User: The target is an integrase from Actinomycetes, possibly just one domain of it: MRDNTTGGQPKGMSREDLLALPVAVDLETSNRALGLGRSKGYELAKRGAYPCKVLRLGNAYRVVTADLLDLLGLAA

The starting binder is a nanobody: QLQLVESGGGLVQAGGSLRLSCTASGSPHAMGWFRQGPGKEREFVAYIIINIGDTYYADSVKGRFTISRDNAKNTLYLQMNSLKSEDTAVYYCAAKSPSGLGWNVWGKGTRVTVSS

Predicted structure:
Amino acid sequence: MRDNTTGGQPKGMSREDLLALPVAVDLETSNRALGLGRSKGYELAKRGAYPCKVLRLGNAYRVVTADLLDLLGLAA
Amino acid sequence: QLQLVESGGGLVQAGGSLRLSCTASGSPHAMGWFRQGPGKEREFVAYIIINIGDTYYADSVKGRFTISRDNAKNTLYLQMNSLKSEDTAVYYCAAKSPSGLGWNVWGKGTRVTVSS
């Protein structure tokens, strides 16, 4: 019922899905939450321009879920 | 250190328009506007996610207010149209900086008064 547009309406994932995420997620999952395509999400992460905290662990990116939820207005 | 400077507040008649500006000195993840009316708690107005450009609005301002950003000037705008007396408030620019969680950087605020 929360369609009154609080900041951070999720894109491609429900509120319930987002609140169930583990403490860090891969880039694909974060992109889906933000409505980003794979290429755009990767480019933003690579350039350090991703709108959430990104951890670079070897050749993998991880996004901190708390930061993602905060960005979308779902901090709990 | 990220800093925010607002301007553009003032006195305006109901039904009128006003544009607020907020210049940032750094690279925030998101920027937004909040407001606090007399005797009320601070409330969310609108925000934008930097670098992807998605915008979000409180229901009370949808269709009347538009948030936008000039990337070249690192400046956030709030265009306020069809103003009502209940829009009277101190308007705060806020940002989500990379150094923490939440709206962790705030401007000093700019006063908007809407007269009947």
């Amino acid at each position: 019922m929360r369609d009154n547009t609080t900041g951070g309406q999720p894109k491609g994932m429900s509120r319930e899905d987002l609140l169930a995420l583990p403490v860090a997620v891969d880039l694909e999952t974060s992109n889906r939450a933000l409505g980003l395509g794979r290429s755009k999400g990767y480019e933003l992460a690579k350039r350090g321009a991703y709108p959430c905290k990104v951890l670079r662990l070897g050749n993998a990116y991880r996004v901190v879920t708390a930061d993602l939820l905060d960005l979308l207005g779902l901090a709990a | 250190q990220l800093q925010l400077v607002e301007s553009g507040g003032g006195l305006v008649q109901a039904g009128g328009s006003l544009r607020l500006s907020c210049t940032a000195s750094g690279s925030p993840h998101a920027m937004g506007w909040f407001r606090q009316g007399p005797g009320k708690e601070r409330e969310f107005v609108a925000y934008i996610i930097i670098n992807i450009g998605d915008t979000y609005y409180a229901d009370s301002v949808k269709g009347r207010f538009t948030i936008s950003r000039d990337n070249a000037k690192n400046t956030l705008y709030l265009q306020m149209n069809s103003l009502k007396s209940e829009d009277t408030a101190v308007y705060y620019c806020a940002a989500k900086s990379p150094s923490g969680l939440g709206w962790n950087v705030w401007g000093k605020g700019t006063r908007v008064t809407v007269s009947s």

What is the site like?

Advisor: On the target, helices supply Leu34, Leu44, Leu71 and Leu72, along with charged Lys40, Arg47, Asp67 and Asp70. Loops add residues including Leu36, Val64 and the stretch from Gly48 to Lys53. Numbering is sequential along each chain, with no antibody scheme.

All structures and effects on binding here come from computation, not experiment. The starting nanobody, our current lead, cannot be placed reliably on the target.

User: What happens with the binder mutations asparagine 51 to methionine and aspartate 54 to lysine?

Advisor: Predicted binding is weaker. One swaps an amide for a hydrophobic chain and the other reverses a charge, but neither this design nor the start docks clearly enough to explain the loss.

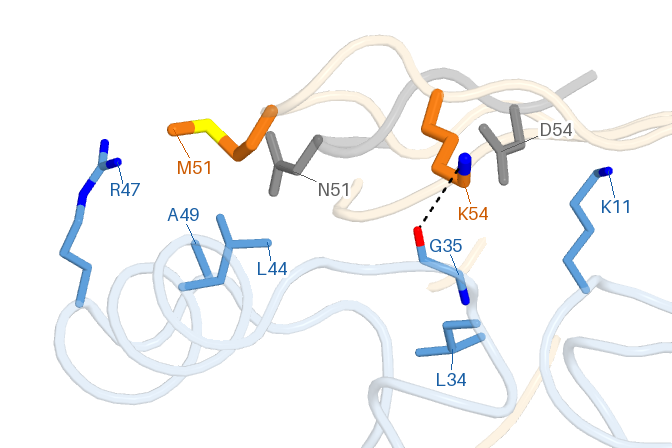
Asparagine 51 to methionine and aspartate 54 to lysine near target Leu34 and Leu44, with old side chains gray, new ones orange and target residues blue. Each close-up shows one of several predicted models, with close polar atoms joined by dashes; the discussion ignores those that don't recur across predictions.

User: How about histidine 29 to tyrosine with glycine 100 to tyrosine?

Advisor: Predicted affinity decreases. Tyrosines offer broad rings for packing, yet the binder's position stays uncertain.

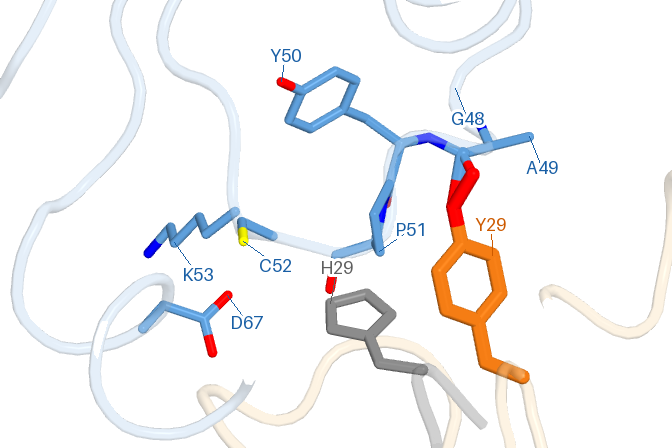
Histidine 29 to tyrosine, beside target Pro51 and Asp67.

User: And isoleucine 50 to leucine, isoleucine 52 to threonine and serine 99 to asparagine?

Advisor: That is a predicted loss. Position 52 becomes more polar and the others change shape, with no dependable contacts to show which matters.

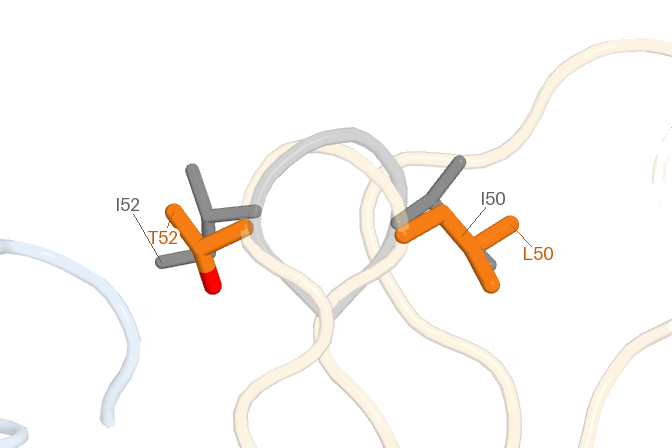
Isoleucine 52 to threonine and isoleucine 50 to leucine, with the old binder overlaid on the new pose and no target residue nearby.

User: What of tyrosine 56 to histidine and glycine 102 to arginine?

Advisor: By the model, this design is less likely to bind. It shrinks a ring and replaces a flexible glycine with a long cation, without settling the pose.

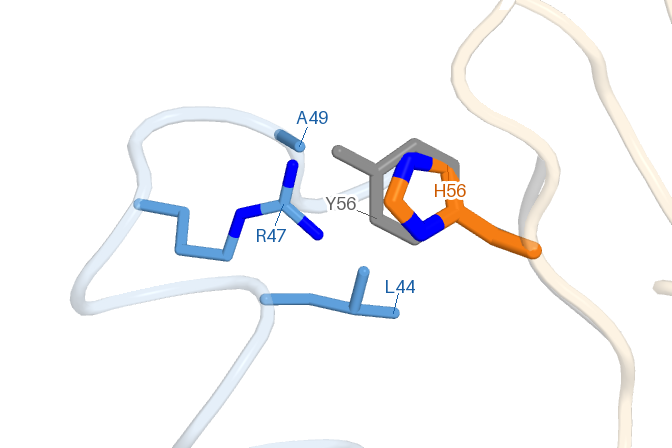
Tyrosine 56 to histidine near target Leu44, Arg47 and Ala49, with the old binder overlaid on the new pose.

User: Aspartate 54 to asparagine, threonine 55 to isoleucine and serine 99 to glycine?

Advisor: Predicted affinity falls below that of the start. A charge and two hydroxyls disappear, but the docking is too doubtful to suggest a cause.

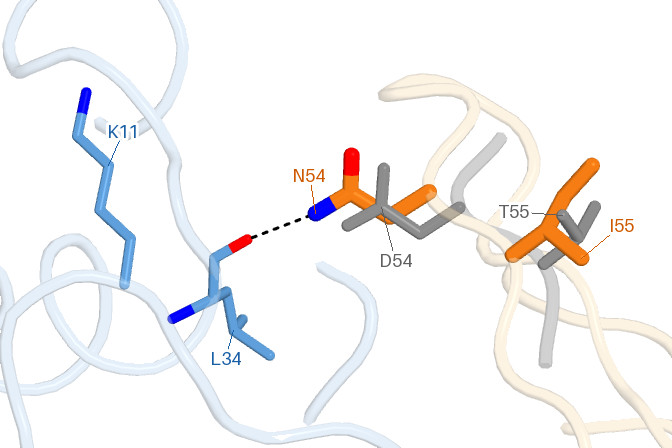
Aspartate 54 to asparagine and threonine 55 to isoleucine, with target Lys11 and Leu34.

User: What about histidine 29 to leucine, tyrosine 47 to threonine and asparagine 51 to tryptophan?

Advisor: Predicted binding is essentially unchanged. Redistributing the aromatic bulk yields no trustworthy placement, and the start remains the current lead.

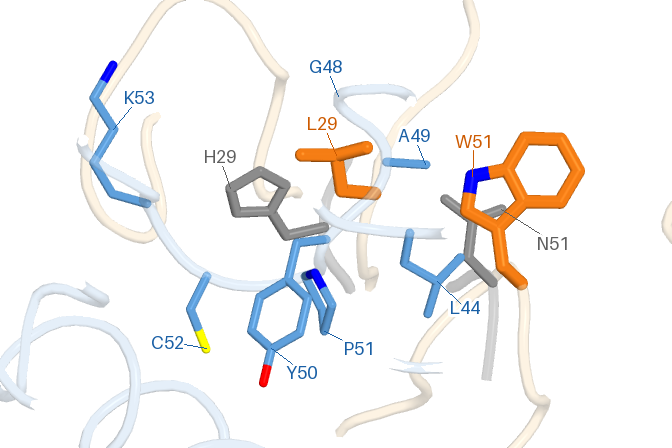
Histidine 29 to leucine and asparagine 51 to tryptophan, with target Leu44 and Gly48 through Lys53.

User: And histidine 29 to valine, tyrosine 56 to asparagine and leucine 101 to arginine?

Advisor: Together they give a predicted loss. Removing two rings and a leucine may cost packing surface, though no reliable contacts support that.

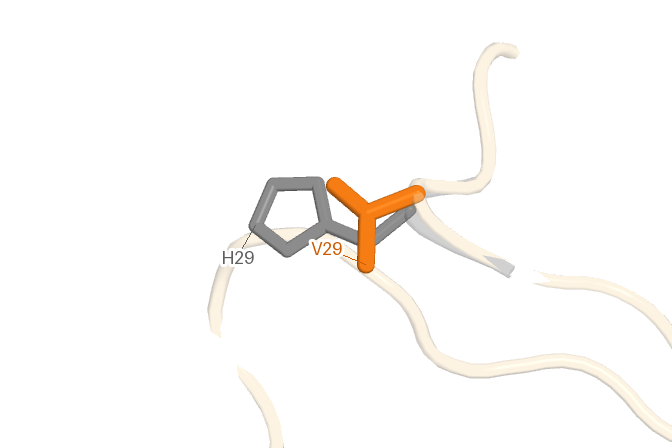
Histidine 29 to valine, with the old binder overlaid on the new pose and no target residue nearby.

User: How do tyrosine 47 to phenylalanine, glycine 100 to alanine and glycine 102 to serine fare?

Advisor: Modelled binding is weaker. The binder gives up a ring hydroxyl and some backbone freedom, and its orientation remains unresolved.

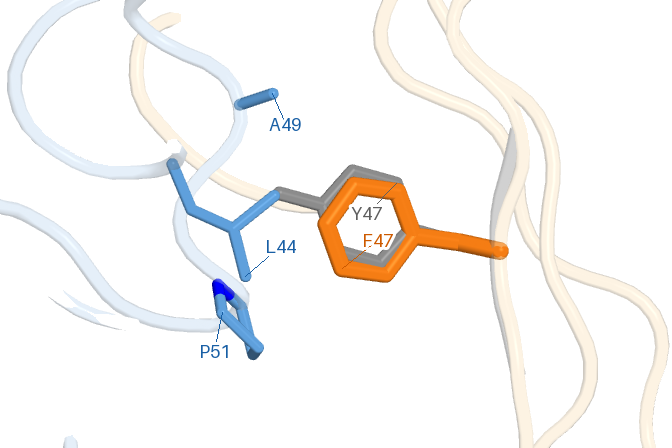
Tyrosine 47 to phenylalanine near target Leu44, Ala49 and Pro51, with the old binder overlaid on the new pose.

User: What about histidine 29 to arginine with aspartate 54 to lysine?

Advisor: Predicted affinity increases, making this the current lead. The binder now has a credible pose, in which Arg29 rests against target Pro51 and forms a salt bridge with target Asp67. Its Lys54 only grazes target Leu34. Arginine's reach and positive charge plausibly suit that acidic spot, although the two mutations are not separated.

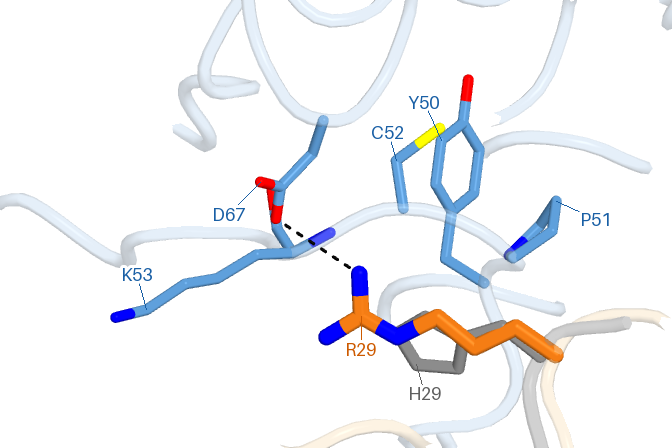
Histidine 29 to arginine, beside target Pro51 and Asp67.

User: From there, tyrosine 47 to glutamine, isoleucine 49 to tryptophan and asparagine 51 to proline?

Advisor: The predicted loss is large. In the current lead, Tyr47 and Asn51 hydrogen-bond to the target backbone at Leu71 and Ala49 respectively, while binder Ile49 sits against target Pro51 and Leu71. The mutant no longer docks convincingly. Tryptophan may crowd that hydrophobic patch, or proline may distort the binder's loop.

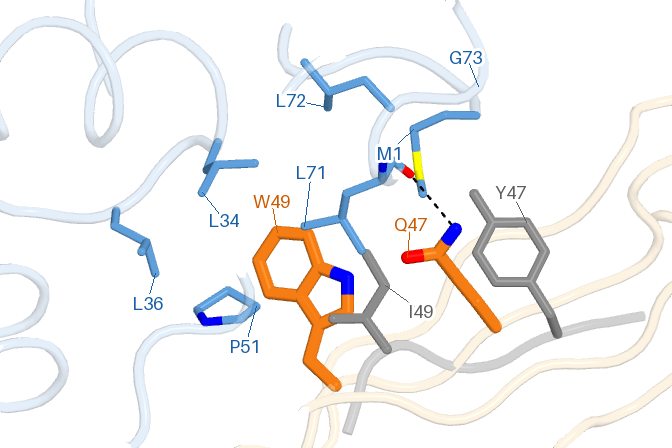
Isoleucine 49 to tryptophan and tyrosine 47 to glutamine, with target Pro51, Leu71 and Leu72.

User: And isoleucine 49 to methionine, asparagine 51 to threonine and leucine 101 to arginine?

Advisor: Predicted binding is much weaker, and the pose becomes uncertain. Besides altering the contact residues at 49 and 51, this removes binder Leu101, which lies against target Asp67 and Asp70. Arginine looks complementary to those acids, but nearby opposite charges do not guarantee a salt bridge.

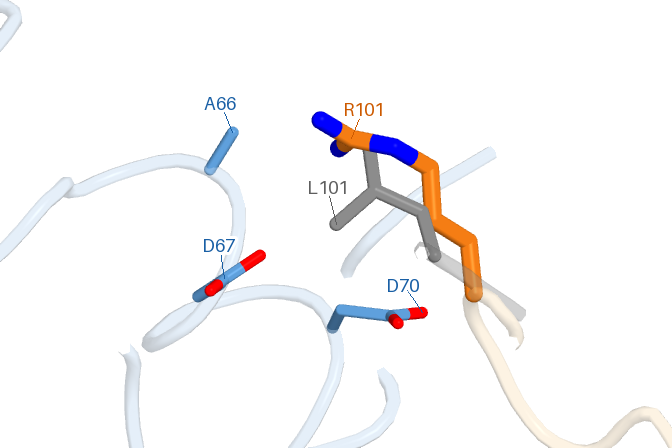
Leucine 101 to arginine, with target Ala66, Asp67 and Asp70.

User: What of tyrosine 47 to serine, asparagine 51 to methionine and threonine 55 to isoleucine?

Advisor: A large predicted gain makes this the current lead. Binder Ser47 keeps the hydrogen bond to the backbone of target Leu71 with far less bulk. Position 51 trades its bond to target Ala49 for hydrophobic contact with target Leu44, while position 55 makes no lasting contact before or after.

The pose also shifts. Binder Arg29 gains a hydrogen bond to the backbone of target Gly48, and binder Phe44 meets target Leu72 and Gly73, while binder Ile52 leaves target Leu34, Leu36 and Pro51. The smaller serine may allow this reseating. Met51 and Ile55 each appear in an earlier losing design, so context probably matters.

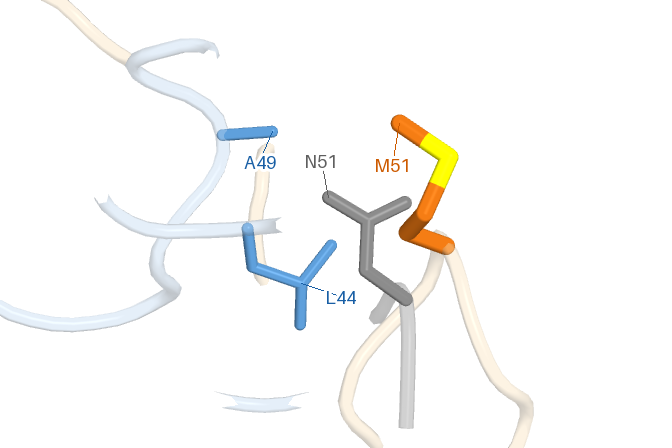
Asparagine 51 to methionine, with target Leu44 and Ala49.

User: How about serine 47 to arginine and tryptophan 103 to asparagine?

Advisor: Predicted affinity decreases sharply, and no clear pose survives. Binder Trp103 normally covers target Asp70 and Leu71 and hydrogen-bonds to the Asp70 backbone. Asparagine cannot supply that surface, and arginine may be too long for the spot where Ser47 meets the target backbone.

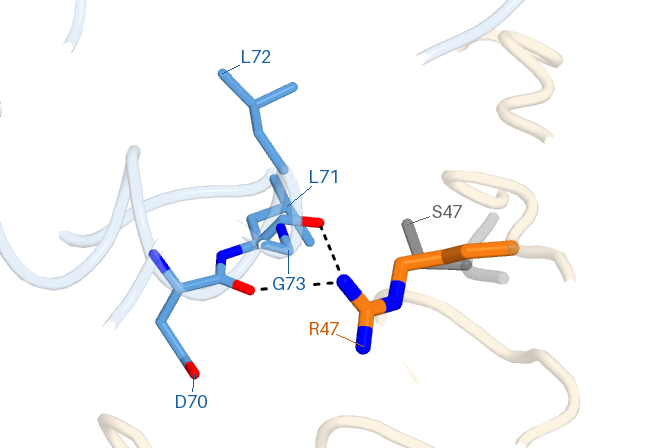
Serine 47 to arginine, with target Asp70 through Gly73.

User: Isoleucine 52 to valine with serine 99 to glycine?

Advisor: Predicted binding is stronger, so both enter the current lead. The shorter Val52 keeps contact with target Lys40 but lets go of target Leu44. Where Ser99 has no steady partner, Gly99 makes a backbone hydrogen bond to target Lys53, and binder Leu101 now reaches target Val64. Glycine's flexibility may let the loop fit more closely, though valine could contribute too.

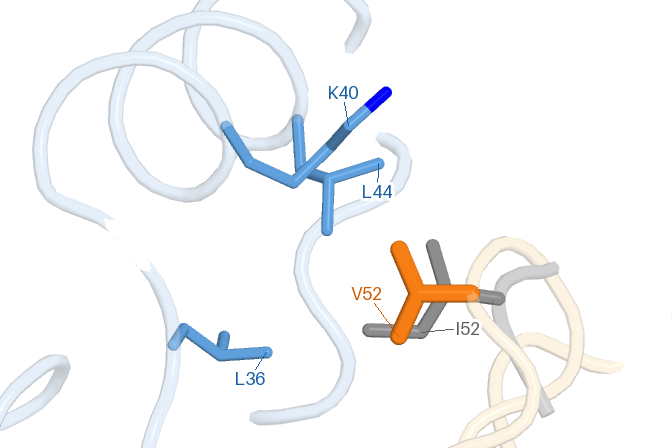
Isoleucine 52 to valine, with target Leu36, Lys40 and Leu44.

User: And glycine 100 to glutamate, glycine 102 to glutamine and tryptophan 103 to histidine?

Advisor: This design is far less likely to bind, by the model, and cannot be placed with confidence. In the current lead, Gly100 skims target Lys53 and Asp67, and the backbone of binder Gly102 hydrogen-bonds to that aspartate. Glutamate could repel the acid, glutamine could strain the loop, and histidine offers target Leu71 a smaller ring.

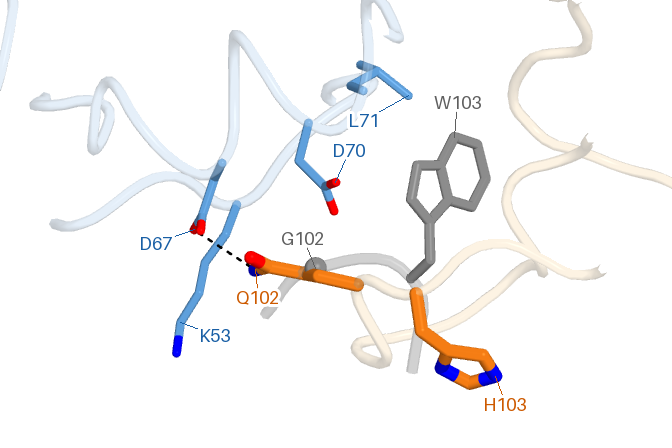
Glycine 102 to glutamine and tryptophan 103 to histidine, with target Asp67, Asp70 and Leu71.

User: What about restoring starting residues, with arginine 29 to histidine, methionine 51 to asparagine and valine 52 to isoleucine?

Advisor: The result is a predicted loss. In the current lead, Arg29 hydrogen-bonds to the target backbone at Gly48 and Tyr50 and leans on target Pro51. Histidine keeps only the Tyr50 bond and lies against target Ala49. Binder Asn51 merely brushes target Leu44, Arg47 and Ala49, and the bond from binder Gly99 to target Lys53 disappears. Binder Ile52 adds contact with target Leu36, apparently too little to compensate.

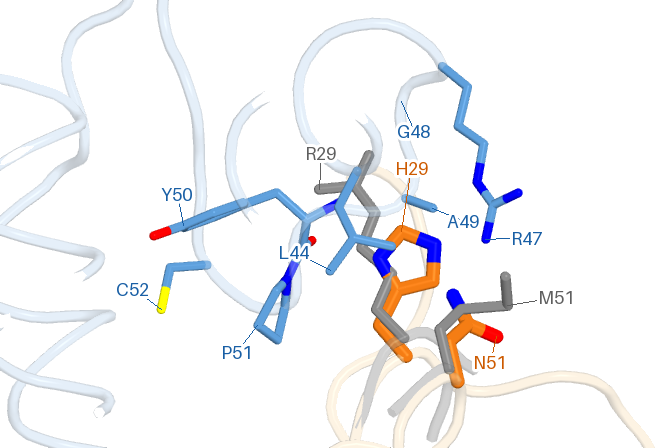
Arginine 29 to histidine and methionine 51 to asparagine, with target Leu44 and Arg47 through Cys52.

User: Valine 52 to leucine and lysine 96 to histidine?

Advisor: Predicted affinity drops steeply, and the placement becomes unreliable. Binder Lys96 forms a salt bridge with target Asp67, hydrogen-bonds to its backbone and lies along target Leu71. Histidine, shorter and mostly neutral, probably cannot do all this. Leucine may also fit poorly beside target Lys40.

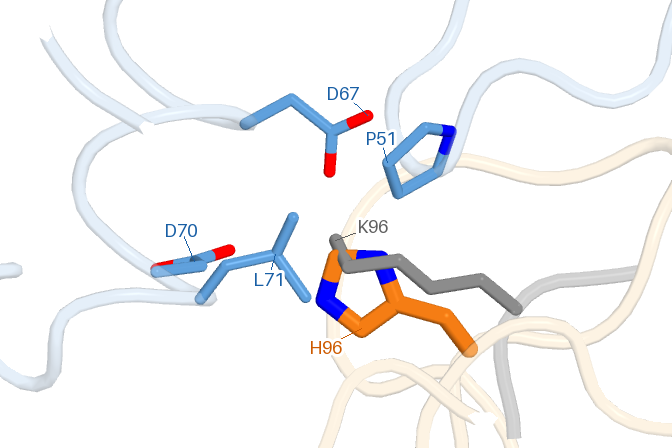
Lysine 96 to histidine, with target Asp67, Asp70 and Leu71.

User: How do arginine 29 to glycine and tyrosine 56 to valine fare?

Advisor: They bring a large predicted loss. Binder Gly29 loses both hydrogen bonds to the target loop and hardly reaches its Pro51. Binder Tyr56 spans target Leu34, Leu71 and Leu72 and hydrogen-bonds to the Leu34 backbone, whereas valine keeps only Leu72.

The binder shifts, its Ile49 and Lys54 meeting target Leu34 and its Val52 moving from target Lys40 to Leu36. Its Phe44 leaves target Leu72, and its Lys96 loses the bond to the backbone of target Asp67. The two large side chains may therefore help hold the whole orientation.

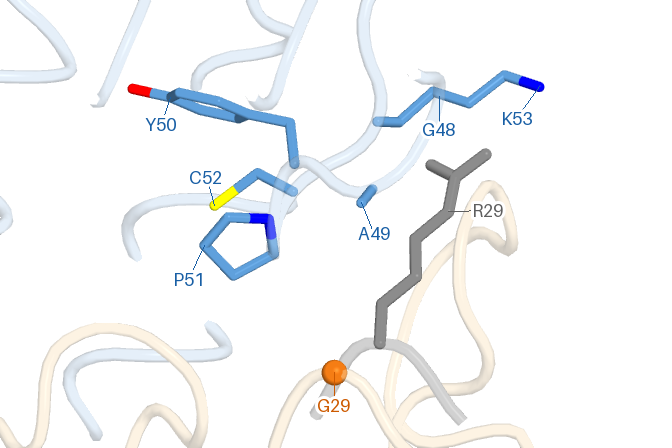
Arginine 29 to glycine, with target Gly48 through Lys53.

User: And arginine 29 to lysine, alanine 30 to leucine and isoleucine 49 to leucine?

Advisor: Predicted binding is far weaker, with no dependable pose. Lysine keeps the charge but lacks arginine's forked tip, which may be needed to bridge target Gly48 and Tyr50. Binder Ala30 lightly touches target Leu71, so leucine might crowd it, and different branching at 49 could spoil the fit against target Pro51 and Leu71.

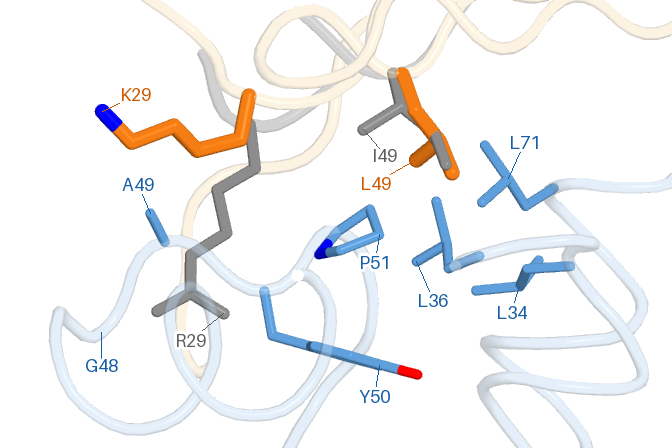
Arginine 29 to lysine and isoleucine 49 to leucine, overlaid on the earlier design's pose, with target Gly48, Tyr50, Pro51 and Leu71.

User: Which design is best overall?

Advisor: It is the one combining Arg29, Ser47, Met51, Val52, Lys54, Ile55 and Gly99: QLQLVESGGGLVQAGGSLRLSCTASGSPRAMGWFRQGPGKEREFVASIIIMVGKIYYADSVKGRFTISRDNAKNTLYLQMNSLKSEDTAVYYCAAKSPGGLGWNVWGKGTRVTVSS

Its predicted binding is far stronger than the start's, and its modelled interface is moderately confident.

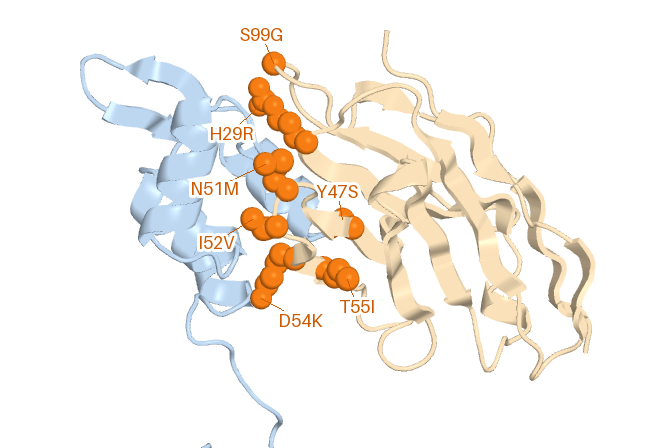
The whole final complex, with the target pale blue, the binder pale orange and side chains that differ from the start as orange spheres.

User: So what does this target want from a binder?

Advisor: The predictions favor hydrophobic cover for the target's leucines, edged with hydrogen bonds to its backbone. Binder Phe44, Ile49, Tyr56 and Trp103 gather around target Leu71 and Leu72, while binder Met51 reaches target Leu44 and a compact Val52 meets target Lys40. Arginine at binder position 29 bonds to the target loop, and a small hydroxyl side chain suffices at 47.

Around target Asp67 and Lys53, the predictions favor a long cation at binder position 96 and a flexible loop, with glycines at 99, 100 and 102 around Leu101.

They disfavor shrinking binder residues 29, 56 or 103, reshaping 49, shortening 96, or adding charged bulk at 47 or 100 through 102. Because every design changes several residues at once, each of these preferences is an inference.